The target is a DUF1810 domain-containing protein from Cytophagales: MEEHNLIRFLDAQATAYPQALAEIKAGQERSHWMWFIFPQIQGLGFSDISKHYAITGLAEAEAYAKHPVLGPRLVEICRALLGLAGSDAGRVFGSPDDLKLKSSMTLFAALPGADPIFQAVLVKFFGGVRDAKTLQIIGPQP

The starting design is a 71-residue minibinder: DDDVDELIRFLRRFVRRSPPDTAIRFIARLLDEADDRYYRNHGGRPSRRDRRIERALFRMYLMLQRRRRRQ

Co-folded model of the target and the binder:
């Protein structure tokens, strides 16, 4: 049995998620919340904060996606992204936060039975191109 | 080392004297700028000095998050 500390995401999102959703609906990230709103596979960042919120592997990503609060939130904010008129992630997030979105969507799109919304975000903002570094870290799927 | 210590002391005073929402936004911005500089090895590896500053900011950030949840 693998233990996952998803509480770190719940703690961060308790005050930050409504603001993050509102900013996405307005078309621009204005606050600093990418680490825990669009989680990424471990190995991409060097900072303690990036390591703190890094997803350890596909098992934790699956637990996140199936979580009754975190999963629906991720789908909801992805739906908000798809609702934007433009398709330029750089305008929404700036650099390199746009690449963090690509990495996060690649991770969650790789899950067995993944919600198709994650690939739809990749299509809209990145031409369907997945993040090669993320795929390298998570490896072949069973 | 002495200038890193002074910076950390300044940040602690700022955090104590500021409204919590103002403090957390400022600390989060500094963390994002520090993290972005080295994201995916862009800009090379962080120095010991940069890591020490980032670690202090991260600890302040977690403390501020905990205080916001209790209010």
């Amino acid at each position: 049995m693998e233990e996952h500390n998803l509480i770190r995401f719940l703690d961060a999102q308790a005050t930050a998620y409504p603001q993050a959703l509102a900013e996405i609906k307005a078309g621009q990230e204005r606050s600093h919340w990418m680490w825990f709103i669009f989680p990424q596979i471990q190995g991409l960042g060097f900072s303690d904060i990036s390591k703190h919120y890094a997803i350890t592997g596909l098992a934790e990503a699956e637990a996140y996606a199936k979580h009754p609060v975190l999963g629906p939130r991720l789908v909801e904010i992805c739906r908000a992204l798809l609702g934007l008129a433009g398709s330029d992630a750089g305008r929404v997030f700036g650099s390199p936060d746009d690449l963090k979105l690509k990495s996060s969507m690649t991770l969650f799109a790789a899950l067995p039975g993944a919600d198709p919304i994650f690939q739809a975000v990749l299509v809209k903002f990145f031409g369907g191109v997945r993040d090669a570094k993320t795929l390298q870290i998570i490896g072949p799927q069973p | 080392d002495d200038d890193v210590d002074e910076l950390i002391r300044f940040l602690r005073r700022f955090v104590r004297r500021s409204p919590p929402d103002t403090a957390i936004r400022f600390i989060a911005r500094l963390l994002d700028e520090a993290d972005d500089r080295y994201y995916r090895n862009h800009g090379g590896r962080p120095s010991r000095r940069d890591r020490r500053i980032e670690r202090a900011l991260f600890r302040m950030y977690l403390m501020l998050q905990r205080r916001r949840r209790r209010q």

The target site combines helical residues, including D11, T15, D48, I49, H52, Y53, D97 and K100, with loop residues such as H32, W35, F46, S47 and P96. The binder faces it with helices 2 and 3. All structures and binding effects here come from computation, and none from experiment. Each mutant is built on the best design so far, the baseline. Residues are the binder's unless assigned to the target.

## Mutant 1

We begin with D36F, Q65G and R69G. D36 rests on target P96 and pairs with target K100. Q65 hydrogen-bonds to target Y53, and R69 forms a salt bridge with target D11.

Predicted binding is much weaker, and no reliable complex emerges. Removing these polar links may contribute, as may placing two flexible glycines in helix 3.

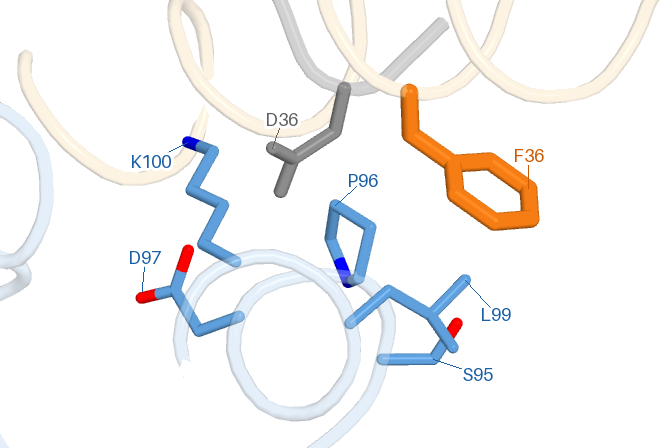
D36F near target P96, D97 and K100, with the old side chain gray, the new one orange and target residues blue. Here and below, any dashes link polar atoms that lie close in one sampled model; a bond that most other predictions lack is treated as absent in the text.

## Mutant 2

Next come A28K, Y38I and R68K. A28 lies against target H32, while Y38 only grazes target F46, and R68 target T15.

This combination is predicted to boost binding and becomes the baseline. I38 packs against target F46 and S47, and K68 hydrogen-bonds to target T15, though K28 makes only glancing contacts. D35, R40 and Y61 gain hydrogen bonds, while D32 and D36 lose their salt bridges to target K100. Closer packing and added hydrogen bonds plausibly outweigh the losses, but no single change can take the credit.

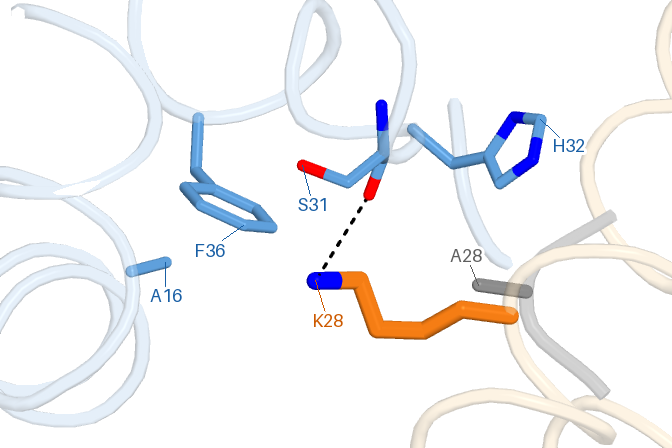
A28K beside target A16, S31, H32 and F36.

## Mutant 3

Now take K28N, Y39K and R69T. K28 brushes the area around target H32, Y39 sits on target P96, and R69 pairs with target D11.

The set is predicted to be tolerated, with no real gain, so the baseline stays. N28 remains peripheral, K39 finds no steady partner, and T69 touches target D11 without a salt bridge. That charge pair appears dispensable.

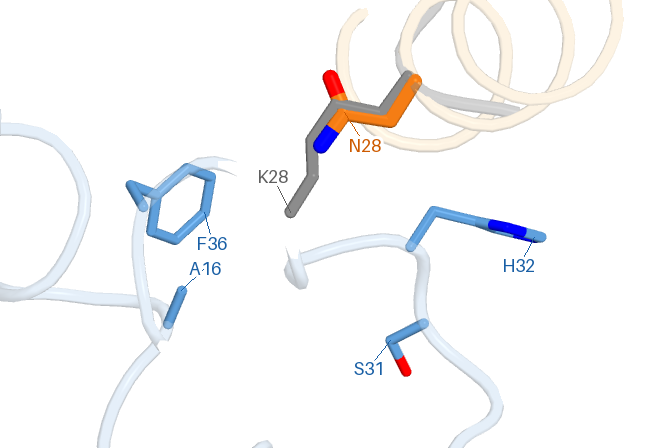
K28N beside target S31, H32 and F36.

## Mutant 4

Here we have D35E, E54L, F58L and Y61F. D35 hydrogen-bonds to target W35, S47 and S50 and pairs with target K100. E54 bonds to the backbone of target D48 and I49. F58 covers target D48, I49 and H52, and Y61 packs against target I49 and Y53, hydrogen-bonding to the latter.

The mutant underperforms badly in silico, with no dependable pose. Leucine cannot make E54's side-chain hydrogen bonds, and a longer acid may misfit D35's network, but the causes cannot be separated.

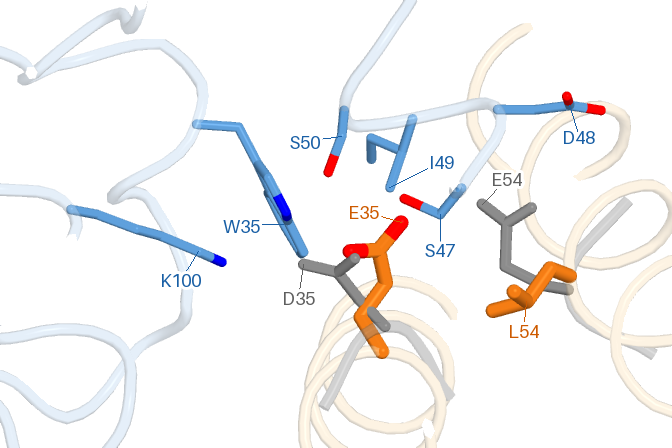
D35E and E54L, laid onto the baseline pose, near target W35, S47, D48, I49, S50 and K100.

## Mutant 5

Consider K28P, R40A and E54S. K28 makes light contacts, R40 bonds to the backbone of target S95, and E54 to that of target D48 and I49.

These changes are predicted to be highly damaging. P28 packs against target H32, but A40 loses contact and S54 scarcely reaches the target. Serine is probably too short to replace glutamate, and proline may also strain helix 2.

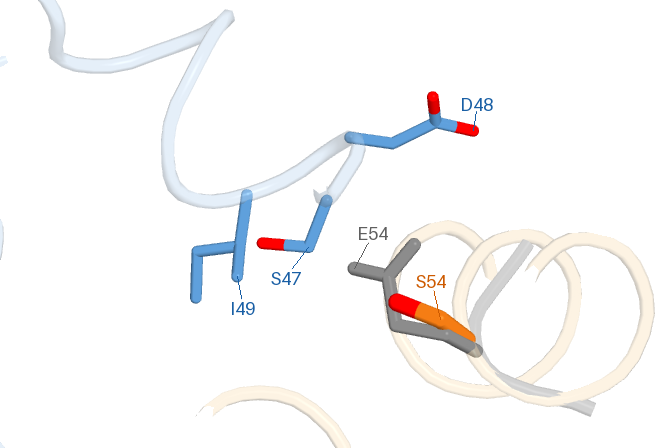
E54S near target S47, D48 and I49.

## Mutant 6

We turn to R29K, F58D and Q65I. R29 leans on target H32, F58 covers target D48, I49 and H52, and Q65 now only skims target D11 and A12.

The mutant is predicted to bind far more weakly, and its placement is uncertain. A likely culprit is D58, which trades a broad nonpolar ring for a negative charge beside target D48.

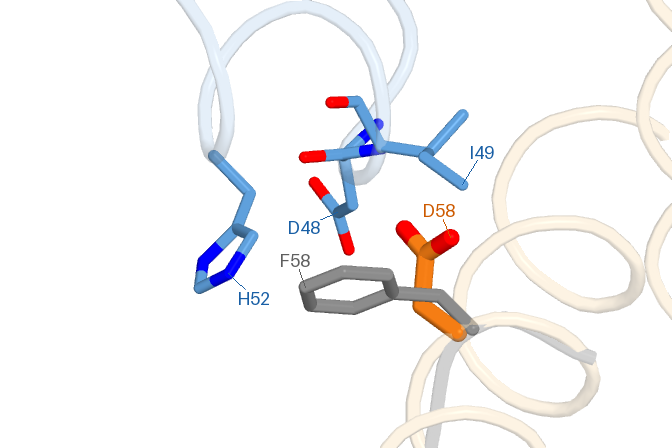
F58D, laid onto the baseline pose, near target D48, I49 and H52.

## Mutant 7

The same positions take R29A, F58V and Q65F, again replacing the contact with target H32, the ring over target I49 and the light touch on target D11 and A12.

Predicted binding falls steeply. F65 packs against target D11 and A12, but A29 loses contact, V58 misses target H52, and L31 leaves target W35. Valine may be too small to span the patch.

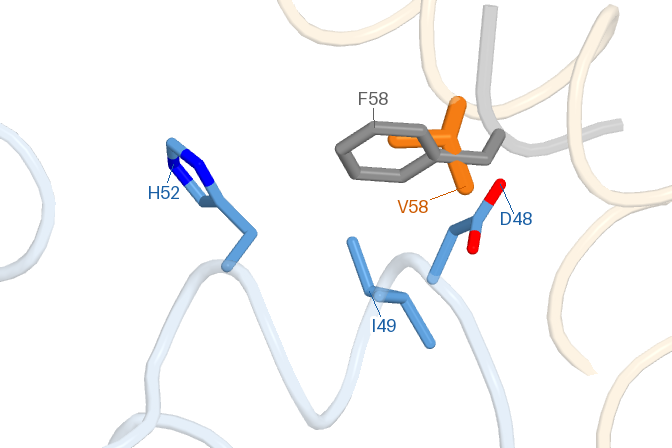
F58V near target D48, I49 and H52.

## Mutant 8

This mutant carries L31K, E54T and L62F. L31 nestles against target W35 and I49, E54 bonds to the target backbone, and L62 touches target H52.

The trio is predicted to diminish binding severely, leaving no convincing pose. Lysine brings charge to a hydrophobic patch, and threonine probably lacks glutamate's reach.

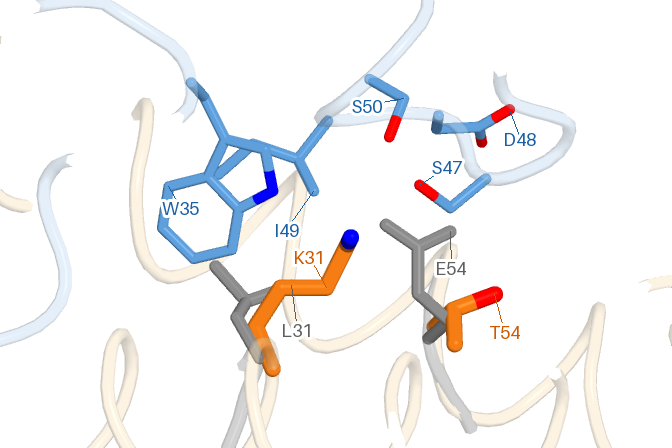
L31K and E54T, laid onto the baseline pose, near target W35, S47, D48 and I49.

## Mutant 9

Now come R29Y, R40Q and Y61P. The old residues contact target H32, target S95, and target I49 and Y53, respectively.

Predicted binding is far weaker, without a trustworthy complex. Proline is the natural suspect, since it removes an aromatic surface and interrupts the backbone hydrogen bonding of helix 3.

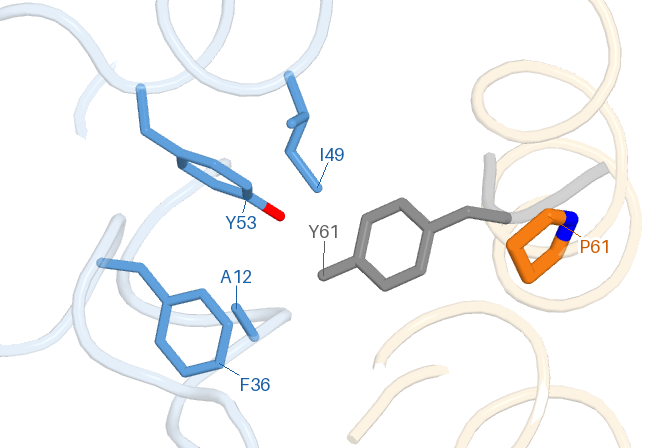
Y61P, laid onto the baseline pose, near target I49 and Y53.

## Mutant 10

Next are R40F, F58W, Y61F and L62A. R40 bonds to target S95, while the other three cover the target surface around I49, H52 and Y53.

This set is predicted to be very damaging, and no pose is credible. Tryptophan may be too bulky at 58, and alanine may leave a gap beside target H52.

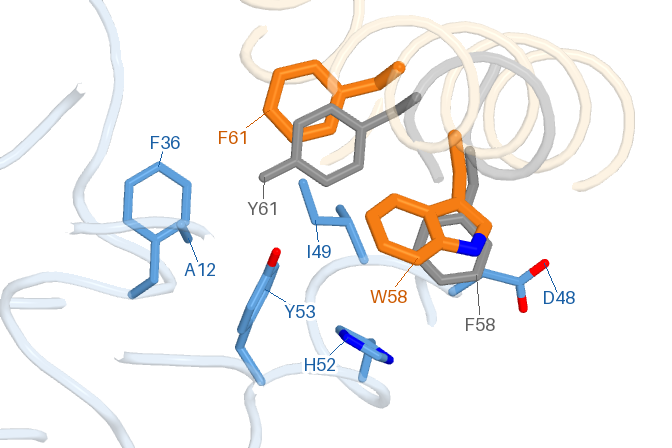
F58W and Y61F near target I49, H52 and Y53.

## Mutant 11

Here the changes are D36N, R40F, E54P and R69Q. D36 rests on target P96 near the like-charged target D97. R40 and E54 bond to the target backbone, and R69 pairs with target D11.

In silico, the mutant underperforms by a wide margin. N36 and F40 pack against target P96, and Q69 hydrogen-bonds to target D11, but P54 has no lasting contact. Losing E54's bonds, perhaps with helix distortion, likely outweighs any relief of repulsion.

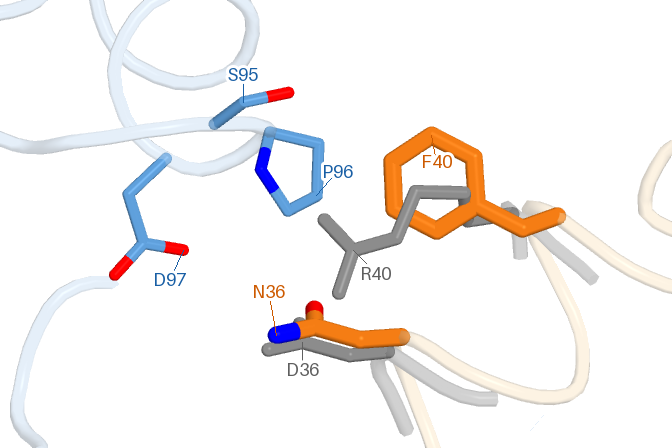
D36N and R40F near target S95, P96 and D97.

## Mutant 12

Take R40N, Y61F, K68H and R69P. The old side chains hydrogen-bond to target S95, Y53 and T15 and form a salt bridge with target D11, respectively.

Predicted binding is essentially unchanged, and the baseline stands. N40, H68 and P69 make only faint contact, while F61 still packs against target I49 and Y53. The ring at 61 seems to matter more than its hydroxyl, so Y61F alone probably does not explain mutants 4 and 10. Proline may be acceptable at 69 because the chain is about to end.

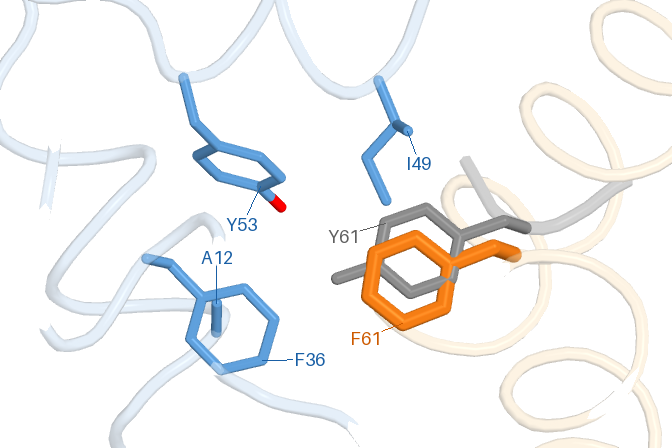
Y61F near target I49 and Y53.

## Mutant 13

We move to R29G, D32H, R37A and Y39L. R29 leans on target H32. D32 hydrogen-bonds to that histidine and packs against target W35, but sits near the negative target D97. R37 has no steady contact, and Y39 touches target P96.

The mutant is predicted to bind more tightly and becomes the baseline. The binder's new H32 packs against target H32 and W35 and hydrogen-bonds to target D97. L39 settles on target F46, and K28 bonds to the backbone of target H32, which G29 hardly touches. Turning repulsion into a hydrogen bond is an attractive explanation, although D32H is never tested alone.

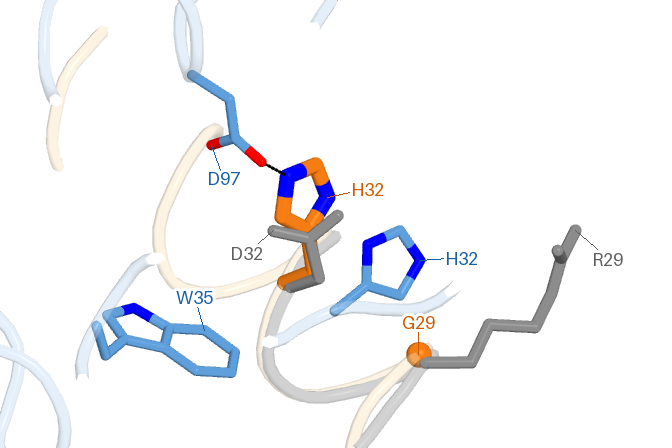
D32H and R29G near target H32, W35 and D97.

## Mutant 14

Now consider L31F, F58M and R67K. L31 contacts target W35 and I49, F58 covers target D48, I49 and H52, and R67 has no steady partner.

Predicted binding is weaker. F31 and M58 keep the same partners and K67 stays free, but binder H32 loses its bond to target D97, and L39 leaves target F46. The altered shapes may shift helix 2.

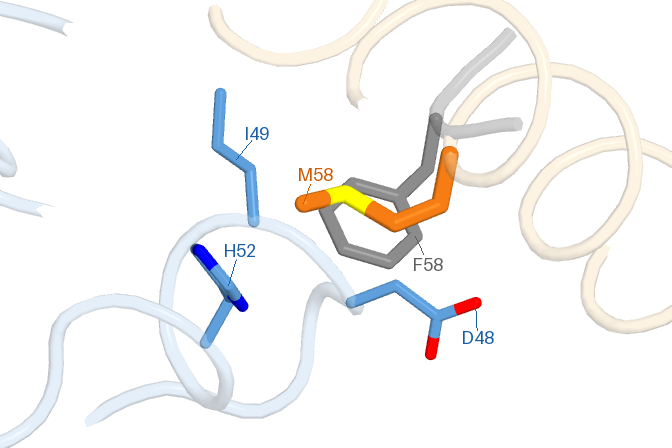
F58M near target D48, I49 and H52.

## Mutant 15

L31F returns with Q65E and R66E. L31 packs against target W35 and I49, Q65 skims target D11 and A12, and R66 makes no stable contact.

Together they are predicted to diminish binding sharply. F31 additionally touches target S47, E65 grazes target D11, and E66 stays free. Binder H32 again loses its bond to target D97, suggesting that the larger ring disturbs the fit. Added negative charge near target D11 may compound this.

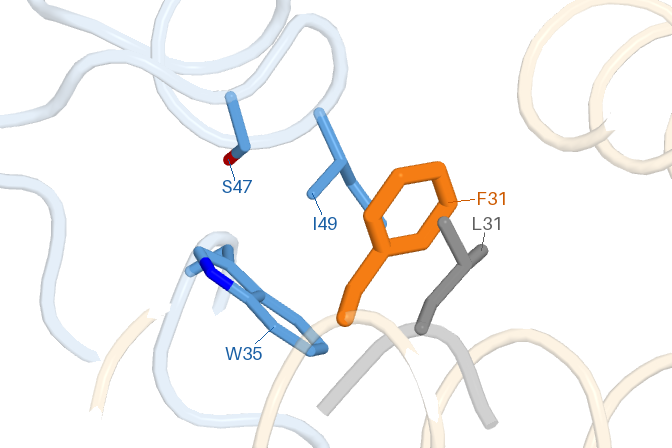
L31F near target W35, S47 and I49.

## Mutant 16

Here we have R40A, L57M and F58M. Neither R40 nor L57 steadily touches the target in this baseline, while F58 covers target D48, I49 and H52.

The mutant underperforms in silico. Only M58 of the three makes steady contact, keeping phenylalanine's partners. However, L31 leaves target W35, L39 leaves target F46, and E54 loses its bond to target I49. Flexible methionine may support the interface less well than a rigid ring.

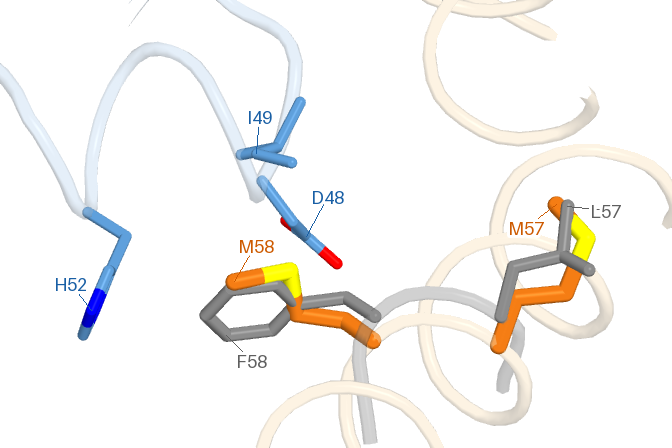
F58M and L57M, with target D48, I49 and H52.

## What the target wants

The best design is mutant 13, which also inherits the changes of mutant 2. It has a confidently modelled interface and is predicted to bind far more tightly than the start: DDDVDELIRFLRRFVRRSPPDTAIRFIKGLLHEADDAILRNHGGRPSRRDRRIERALFRMYLMLQRRKRRQ

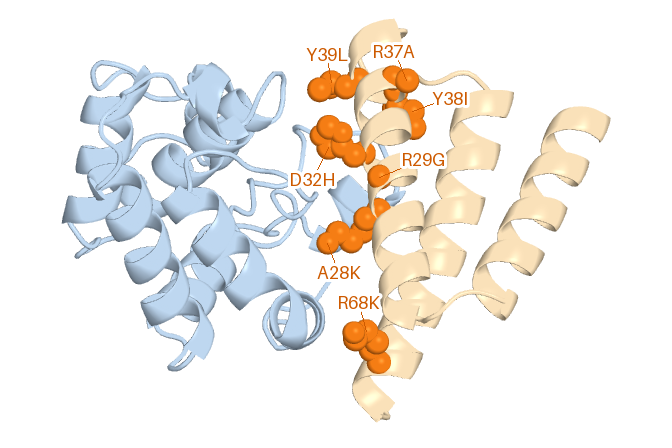
The whole final complex, with the target pale blue, the binder pale orange and side chains that differ from the start as orange spheres.

Because changes always come in groups, preferences at single positions are inferences. The predictions favor a nonpolar core around target I49: leucine at 31, phenylalanine at 58 and an aromatic ring at 61, with L62 beside target H52. They also favor keeping E54 for its bonds to the backbone of target D48 and I49, and D35 for its network with target W35, S47, S50 and K100. Every mutant that replaces L31, E54 or F58 fares worse.

Around that core, the predictions favor histidine at 32 facing target D97, and aliphatic side chains at 38 and 39 against target F46. Positions 28, 40, 68 and 69 appear more forgiving. Mutants altering D36 or Q65 all do poorly, though the modest contacts of these residues do not explain why.

The predictions argue against charge at 31 or 58, resizing those side chains, shortening 54, placing proline in the body of a binding helix, and adding acids beside target D11, D48 or D97 without compensating hydrogen bonds.